# Designing a minibinder against a PPOX class F420-dependent oxidoreductase

The target is a PPOX class F420-dependent oxidoreductase from Gammaproteobacteria.

Target sequence: MANSLKDQRYLSLATQKRDATWVWTPIWFADAENGEFVAFSAGRAGKVKRIRNFSNVQVMACTVSGKALGEAHQGRARLIHDPTECDAAYQALKHKYGWQMRLLDFFSGLAGNIKRRQVIGFRIGEQL

Starting minibinder: MLKFEPLMIRLLVEEVAANYEDEEDKEQAMISLLYSMFRKSGLSEKEAQKAAKDEAKEFLKNQ

Predicted structure:
Amino acid sequence: MANSLKDQRYLSLATQKRDATWVWTPIWFADAENGEFVAFSAGRAGKVKRIRNFSNVQVMACTVSGKALGEAHQGRARLIHDPTECDAAYQALKHKYGWQMRLLDFFSGLAGNIKRRQVIGFRIGEQL
Amino acid sequence: MLKFEPLMIRLLVEEVAANYEDEEDKEQAMISLLYSMFRKSGLSEKEAQKAAKDEAKEFLKNQ
């Protein structure tokens, strides 16, 4: 079930367009310990807009290149705005991805993009 | 001897692209940042330019 997902280094996250089609993108993610996973994206990215419109998502384990490693699971996503939750998510991601996260932050900081990030929370197994 | 994970590169160019609406502006901004990255990792000017153009083109193709 979902416990194999928490052990993965990468997930592919599907967000739904208005025409009901799904867009799959590989993400960095971390376990937030309360049954929720966390990730981030550029605040103006398509996946953030799609989650704002439709909270239903799909998730599957994937390779670093995005190749599927298992079944898709249904889930629900939310956009996280609380500063304490955002800080915890960021620290979990920094812990998991280590120096790769430091490199990303270095180059994102040069471009002025870090302040425009949106933290995303998502859970698996949420039925409507 | 910096190694850039492909997903880190993907996340970075996604952030850069989000700042622009014009496709030519997106591509140029991505190339500029990626070039700087690849030079810091030890690639020559020629190697860094080629790698930066290839990565930007790949991202825009799959967007």

Every structure here is a prediction, and every verdict on binding is computed from the modelled interface rather than measured.

## Where the two helices meet the target

The first design, Phe4Leu/Glu15Asp/Asn19Leu, ranks worse than the starting sequence, which remains the working design. Originally, Phe4 in the binder's N-terminal loop lies against the target's Leu103 and Phe107. On helix 1, Glu15 forms a salt bridge with target Arg117 and a hydrogen bond with Ser108, while Asn19 hydrogen-bonds to Asn113. The variant cannot be placed reliably, so the responsible edit is unclear.

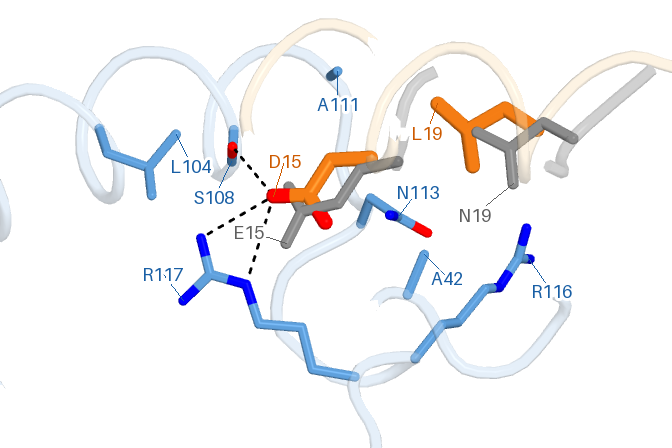
Glu15Asp/Asn19Leu near target Ser108, Asn113 and Arg117, with old side chains gray, new ones orange and target residues blue. Dashes in these pictures mark polar contacts in a single prediction; the text goes by what most predictions agree on, which may be fewer bonds.

With Met37Gln alone, computed binding goes down, and the edit is dropped. Met37, on helix 2, rests against target Phe107, and the variant's binding mode is uncertain. Glutamine is similar in length but polar, so it probably makes a poorer partner for an aromatic ring.

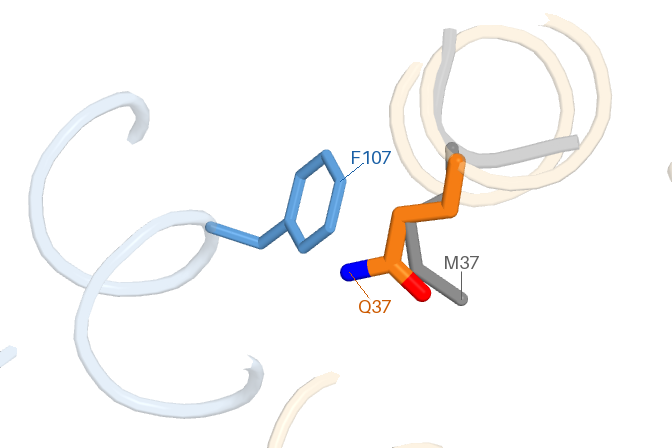
Met37Gln beside target Phe107, with the variant overlaid on the earlier design's pose.

Ala18Ser/Ser36Lys/Lys40Phe increases predicted affinity and becomes the working design. Ser18 touches target Arg44 as alanine did. On helix 2, Lys36 just reaches target Phe107, and the binder's new Phe40 takes over lysine's contact with that ring. Pairing two aromatic side chains is a plausible source of the gain, though the three edits share the credit.

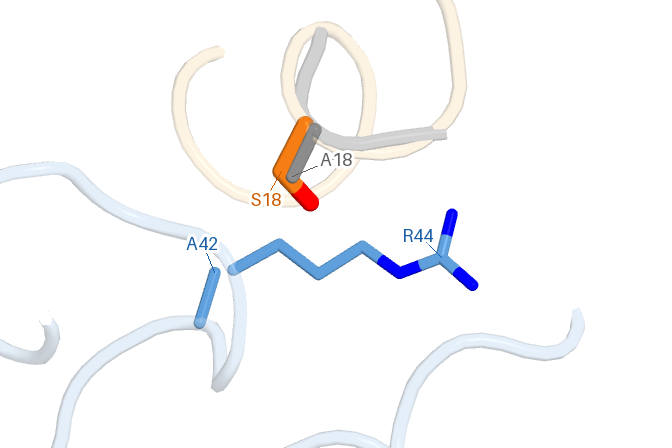
Ala18Ser with target Ala42 and Arg44.

## Around target Trp28 and the N-terminal loop

Leu11Asn ranks far better and is carried forward. In the middle of helix 1, leucine contacts target Trp28 and Leu104, whereas asparagine keeps only Leu104. The binder's Glu5 also loses contacts with target Tyr10 and Trp28. These losses do not explain such a large gain, especially from a polar residue among hydrophobic neighbors.

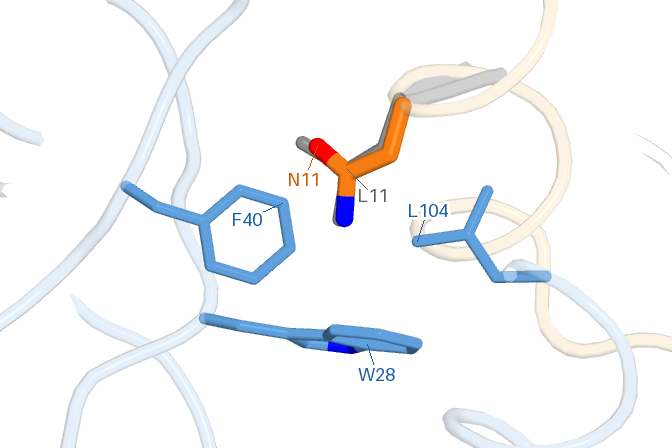
Leu11Asn among target Trp28, Phe40 and Leu104.

Computed binding goes up again with Phe4Leu/Leu33Thr, and both edits stay. Loop position 4 switches from target Leu103 to Trp99, while the binder's Met8 and Phe40 pick up Leu103. On helix 2, Thr33 sits against target Phe107, which Leu33 had come to only graze. The smaller side chains may let their neighbors settle onto this hydrophobic surface.

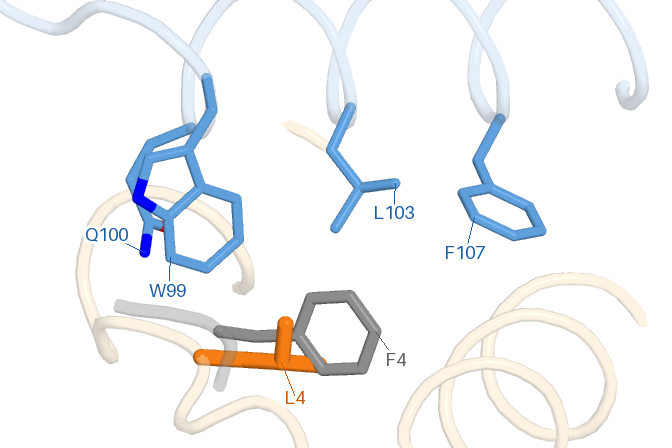
Phe4Leu with target Trp99, Gln100, Leu103 and Phe107.

Leu4Phe/Asn11Leu restores two original residues and ranks worse, so it is set aside. Leu11 regains target Trp28. Phe4 leaves target Trp99 for Leu103, and the binder's Met8 and Phe40 both lose Leu103. This fits the idea that a ring at position 4 competes with them, although either reversal could contribute.

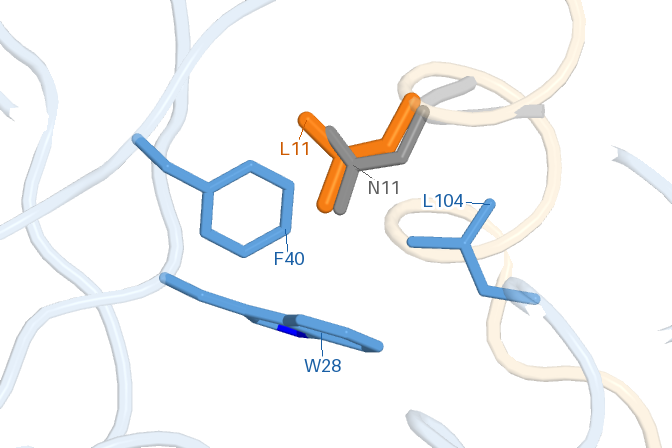
Asn11Leu with target Trp28, Phe40 and Leu104.

Predicted affinity holds level with Leu7Val/Ser18Ala, leaving the working design as it is. Near the start of helix 1, Val7 reaches the same target residues as leucine: Tyr10, Pro26, Ile27 and Trp28. Ala18 makes a backbone hydrogen bond to target Arg44, which needs no serine hydroxyl. Both sites seem to tolerate a smaller side chain.

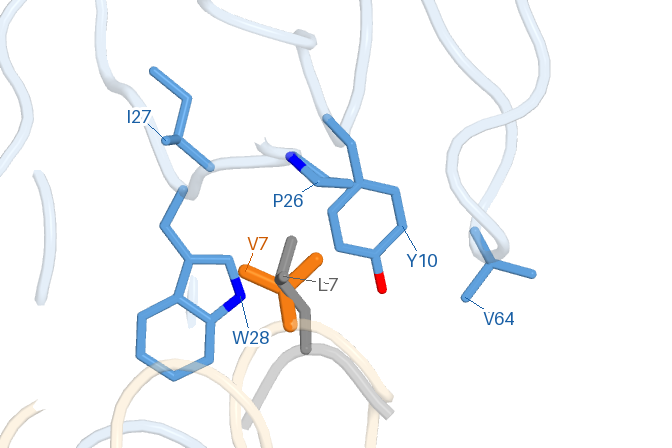
Leu7Val against target Tyr10, Pro26, Ile27 and Trp28.

Leu7Val/Asn11Leu/Gln28Lys also ranks about the same and is not adopted. Val7 keeps its partners, and position 28 on helix 2 has no steady target contact either way. Leu11 touches target Trp28 and Phe40 as well as Leu104. Since leucine returns here without a net cost, asparagine's earlier advantage apparently depends on the surrounding sequence.

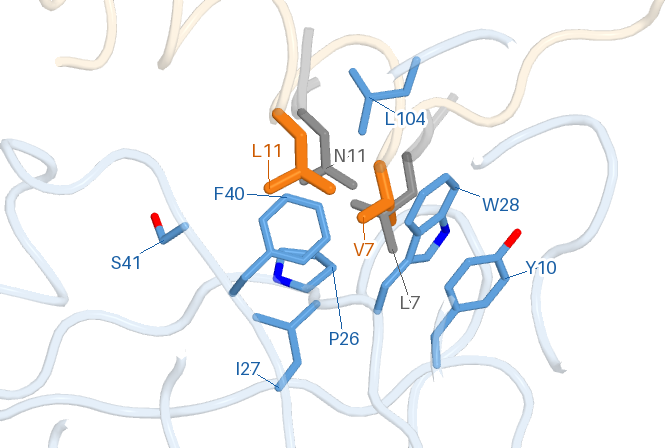
Leu7Val/Asn11Leu near target Tyr10, Pro26, Trp28, Phe40 and Leu104.

For Leu7Phe/Arg10Tyr/Phe40Tyr, predicted affinity decreases, and the edits are discarded. Phe7 extends its reach to target Cys62 and Val64, and the binder's Tyr10 lies on target Thr25 and Pro26, which arginine only brushed. Tyr40 retains target Leu103 and Phe107. The added contacts do not account for the decline, though crowding or a poorly accommodated hydroxyl might.

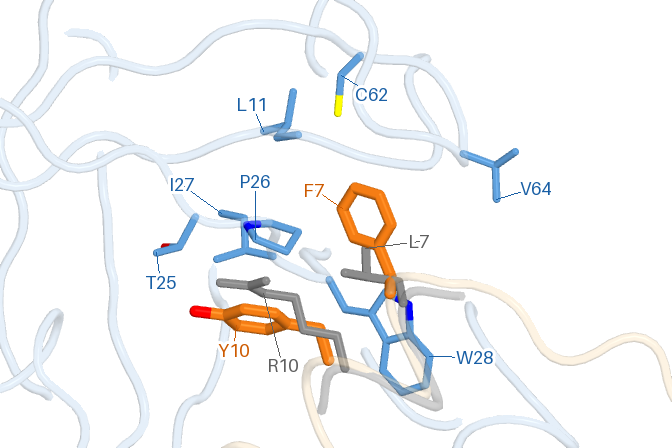
Leu7Phe/Arg10Tyr near target Thr25, Pro26, Trp28, Cys62 and Val64.

## Helix 1, from target Tyr10 to Arg117

Glu15Asp/Asn19Leu/Ile31Thr ranks better and becomes the working design. The shorter Asp15 keeps the salt bridge to target Arg117 and the hydrogen bond to Ser108, and adds one to Asn113. Leu19 gives up asparagine's bond to Asn113 and instead lies across target Gly112, Asn113 and Arg116. Position 31 on helix 2 makes no lasting target contact before or after.

Asp15 thus seems to take over the polar job while Leu19 covers more surface. The same pair was in the first design, which ranked worse, so context appears to matter here too.

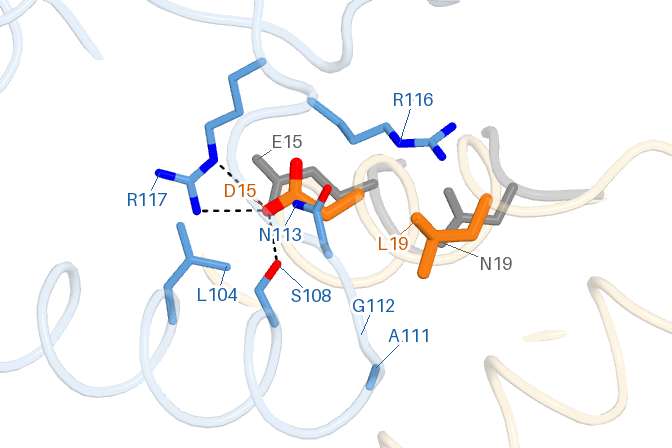
Glu15Asp/Asn19Leu with target Ser108, Gly112, Asn113, Arg116 and Arg117.

Leu7Val/Met8Leu/Glu21Asp leaves computed binding essentially unchanged and is not kept. Val7 holds its usual contacts, and Leu8 meets target Trp28 and Leu104 just as methionine does. In the loop after helix 1, Asp21 preserves glutamate's salt bridge with target Arg44. Each swap conserves the chemistry, which probably explains the tie.

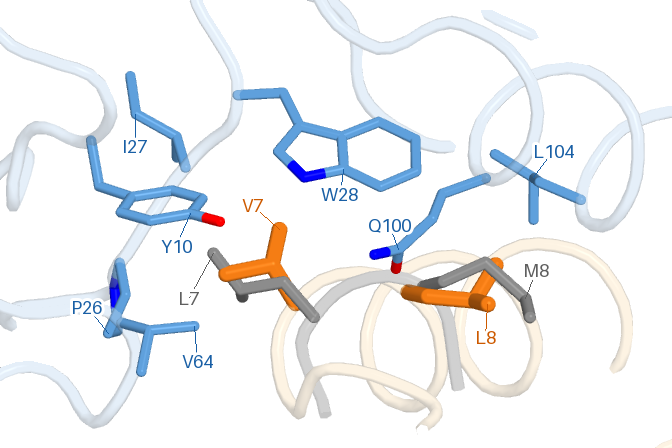
Leu7Val/Met8Leu near target Tyr10, Pro26, Trp28 and Leu104.

Computed binding goes down sharply with Leu7Val/Glu14Tyr/Met37Tyr, so the working design stands. The model finds no dependable placement for this variant. Tyrosine cannot reproduce Glu14's salt bridge to target Lys47, and it is much bulkier than Met37 beside target Phe107. Because Val7 has been tolerated elsewhere, the tyrosines are the likelier cause.

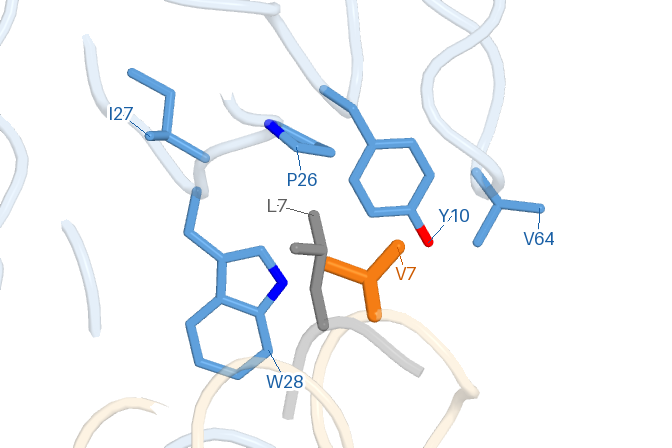
Leu7Val with target Tyr10, Pro26, Ile27, Trp28 and Val64.

Asp15Ala/Val16Ile/Phe40Val ranks far worse and is dropped. Without a carboxylate, Ala15 loses the bonds to target Ser108, Asn113 and Arg117. Val40 still touches target Phe107 but not Leu103, and the binder's Lys36 slips off Phe107. Ile16 makes fuller contact with target Ala111, evidently too little to offset changes on both helices.

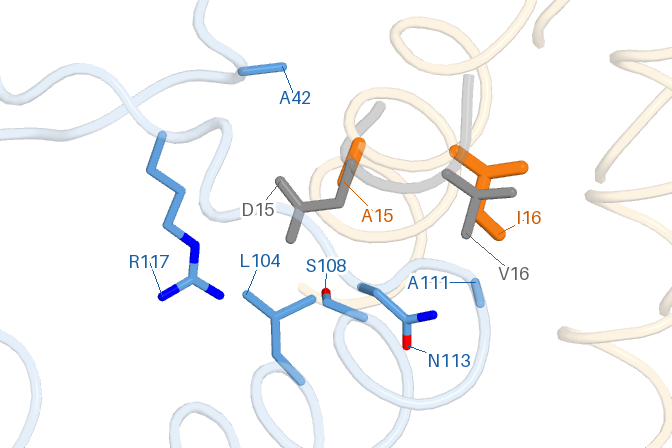
Asp15Ala/Val16Ile near target Ser108, Ala111, Asn113 and Arg117.

Glu14Ala/Leu19Gln/Phe40Leu brings a large decrease in predicted affinity and is also left behind. Ala14 forfeits the salt bridge to target Lys47. Gln19 gains a hydrogen bond to the backbone of target Ala111, but both it and Asp15 lose Asn113. Leu40, like valine, misses target Leu103. Any of these losses could contribute.

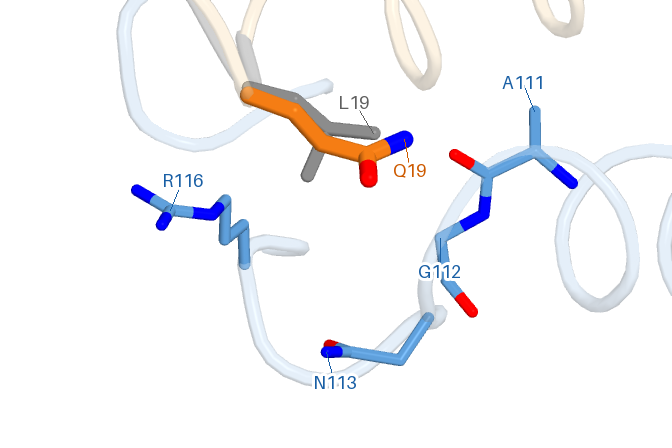
Leu19Gln with target Ala111, Gly112, Asn113 and Arg116.

The ranking barely moves with Leu7Val/Glu21Asp, and the working design stays. Val7 again covers target Tyr10, Pro26, Ile27 and Trp28, and Asp21 pairs with target Arg44. Side-chain length seems to have some leeway, provided position 7 stays aliphatic and position 21 acidic.

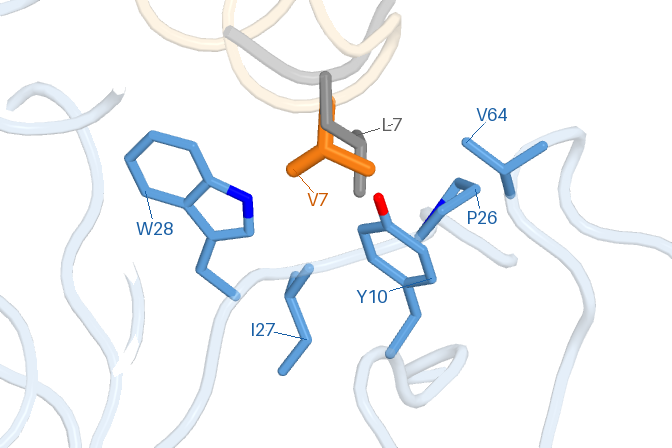
Leu7Val beside target Tyr10, Pro26, Ile27 and Trp28.

Leu7Phe/Asp15Thr/Thr33Met ranks worse and is not retained. Phe7 shifts from target Tyr10 and Pro26 toward Phe40 and Leu104, while the binder's Leu4 and Pro6 lose their partners, target Trp99 and Val64. Neutral Thr15 stays in touch with target Asn113 but loses Ser108 and the Arg117 salt bridge. Met33 trades target Phe107 for Leu110 and Ala111. The lost charge and the displaced start of helix 1 are both plausible causes.

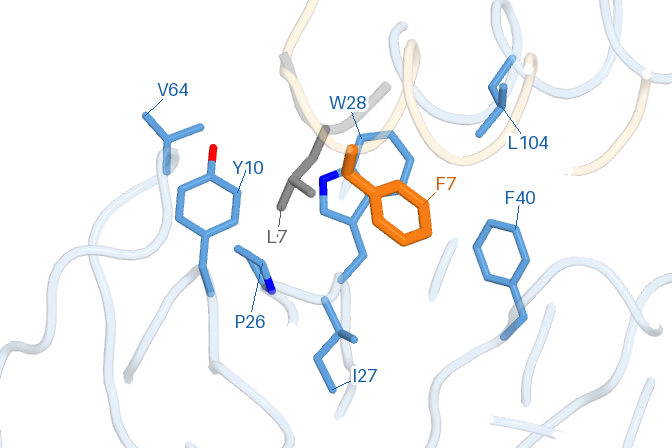
Leu7Phe among target Tyr10, Pro26, Trp28, Phe40 and Leu104.

## The target's Trp99 to Phe107 helix and its surroundings

With Pro6Lys/Phe40Leu, computed binding goes down, and neither edit is kept. Pro6 sits against target Val64 at the start of helix 1, a natural place for proline, while lysine hardly reaches it. Leu40 again lacks target Leu103, and the binder's Lys36 leaves Phe107. The recurring pattern suggests that an aliphatic residue at 40 is too small to span this patch.

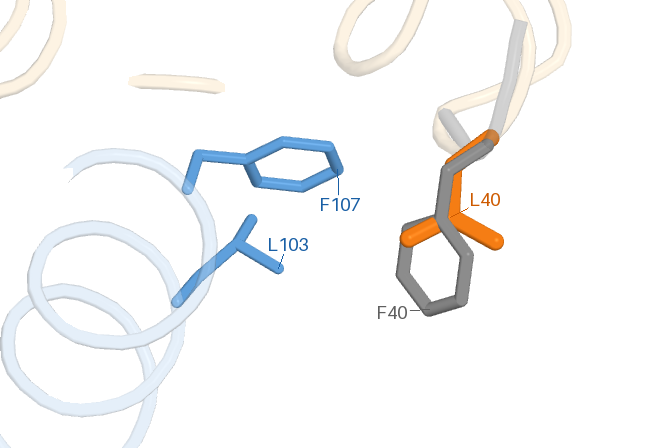
Phe40Leu with target Leu103 and Phe107.

Predicted affinity decreases steeply for Leu2Tyr/Glu21Gln/Met37Phe, which is discarded. Tyr2 only skims target Trp99, where leucine made a firm contact, and the binder's Leu4 loses Trp99 too. Uncharged Gln21 cannot form the salt bridge with target Arg44. Phe37 still meets target Phe107, so the visible damage is mainly in the two loops, though the bulkier ring may contribute.

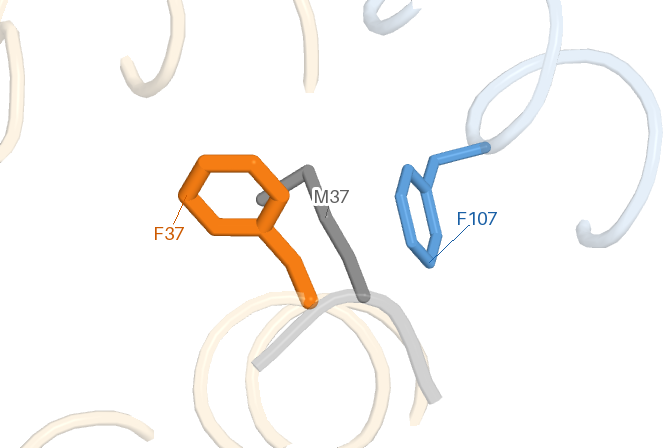
Met37Phe beside target Phe107.

Glu5Asn/Met8Glu/Leu12Tyr ranks far worse and is not taken up. Its position on the target is uncertain, so only the working design offers clues. There, Glu5 forms a salt bridge with target Arg9 and hydrogen bonds with Tyr10 and Trp28. Met8 contacts target Trp28 and Leu104, and Leu12 contacts Leu104, Phe107 and Ser108. The edits remove a paired charge, put an acid on a hydrophobic surface and enlarge a well-surrounded side chain, all potentially costly.

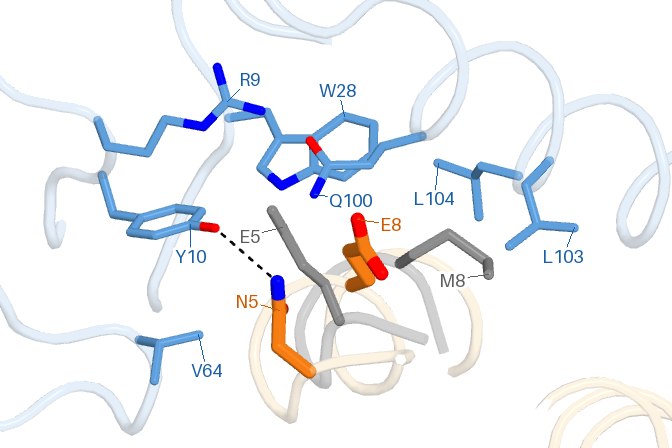
Glu5Asn/Met8Glu near target Arg9, Tyr10, Trp28 and Leu104.

## What this target wants from a binder

The best design carries Phe4Leu/Leu11Asn/Glu15Asp/Ala18Ser/Asn19Leu/Ile31Thr/Leu33Thr/Ser36Lys/Lys40Phe. It ranks far better than the start, and its interface is predicted with confidence.

Final sequence: MLKLEPLMIRNLVEDVASLYEDEEDKEQAMTSTLYKMFRFSGLSEKEAQKAAKDEAKEFLKNQ

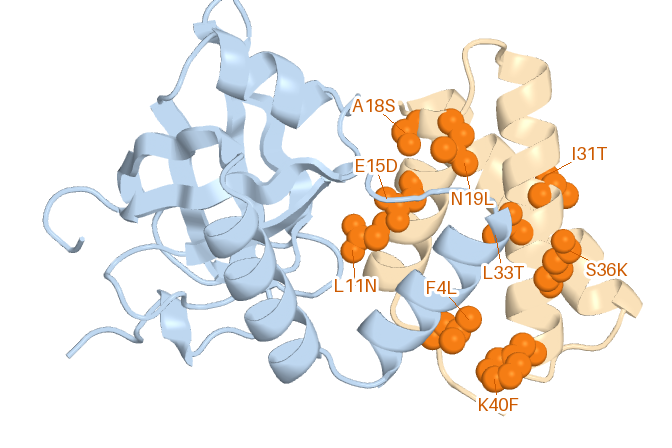
The whole final complex, with the target pale blue, the binder pale orange and side chains that differ from the start as orange spheres.

The predictions favor a hydrophobic center built mostly from medium-sized side chains. Binder leucines at 2 and 4 meet target Trp99, and Pro6 meets Val64. Leucine or valine suits position 7 by target Pro26 and Trp28, while methionine or leucine at 8 joins Leu12 on target Leu104. On helix 2, Thr33, Lys36, Met37 and Phe40 gather around target Phe107, with the binder's Phe40 also reaching Leu103.

Around that center, they favor acids facing the target's positive charges: binder Glu5 with Arg9, Glu14 with Lys47, Asp15 with Arg117, and glutamate or aspartate at 21 with Arg44. Leu19 fits alongside Asp15, covering target Gly112, Asn113 and Arg116. Asparagine at 11 gives a large predicted gain on its own, although leucine keeps pace in one later combination.

The predictions argue against neutralizing those acids, replacing the binder's Phe40, making position 37 polar, or placing aromatic rings at 2, 7, 12 or 37. Of these, only Met37Gln is tested alone, so the rest are inferences from combined edits.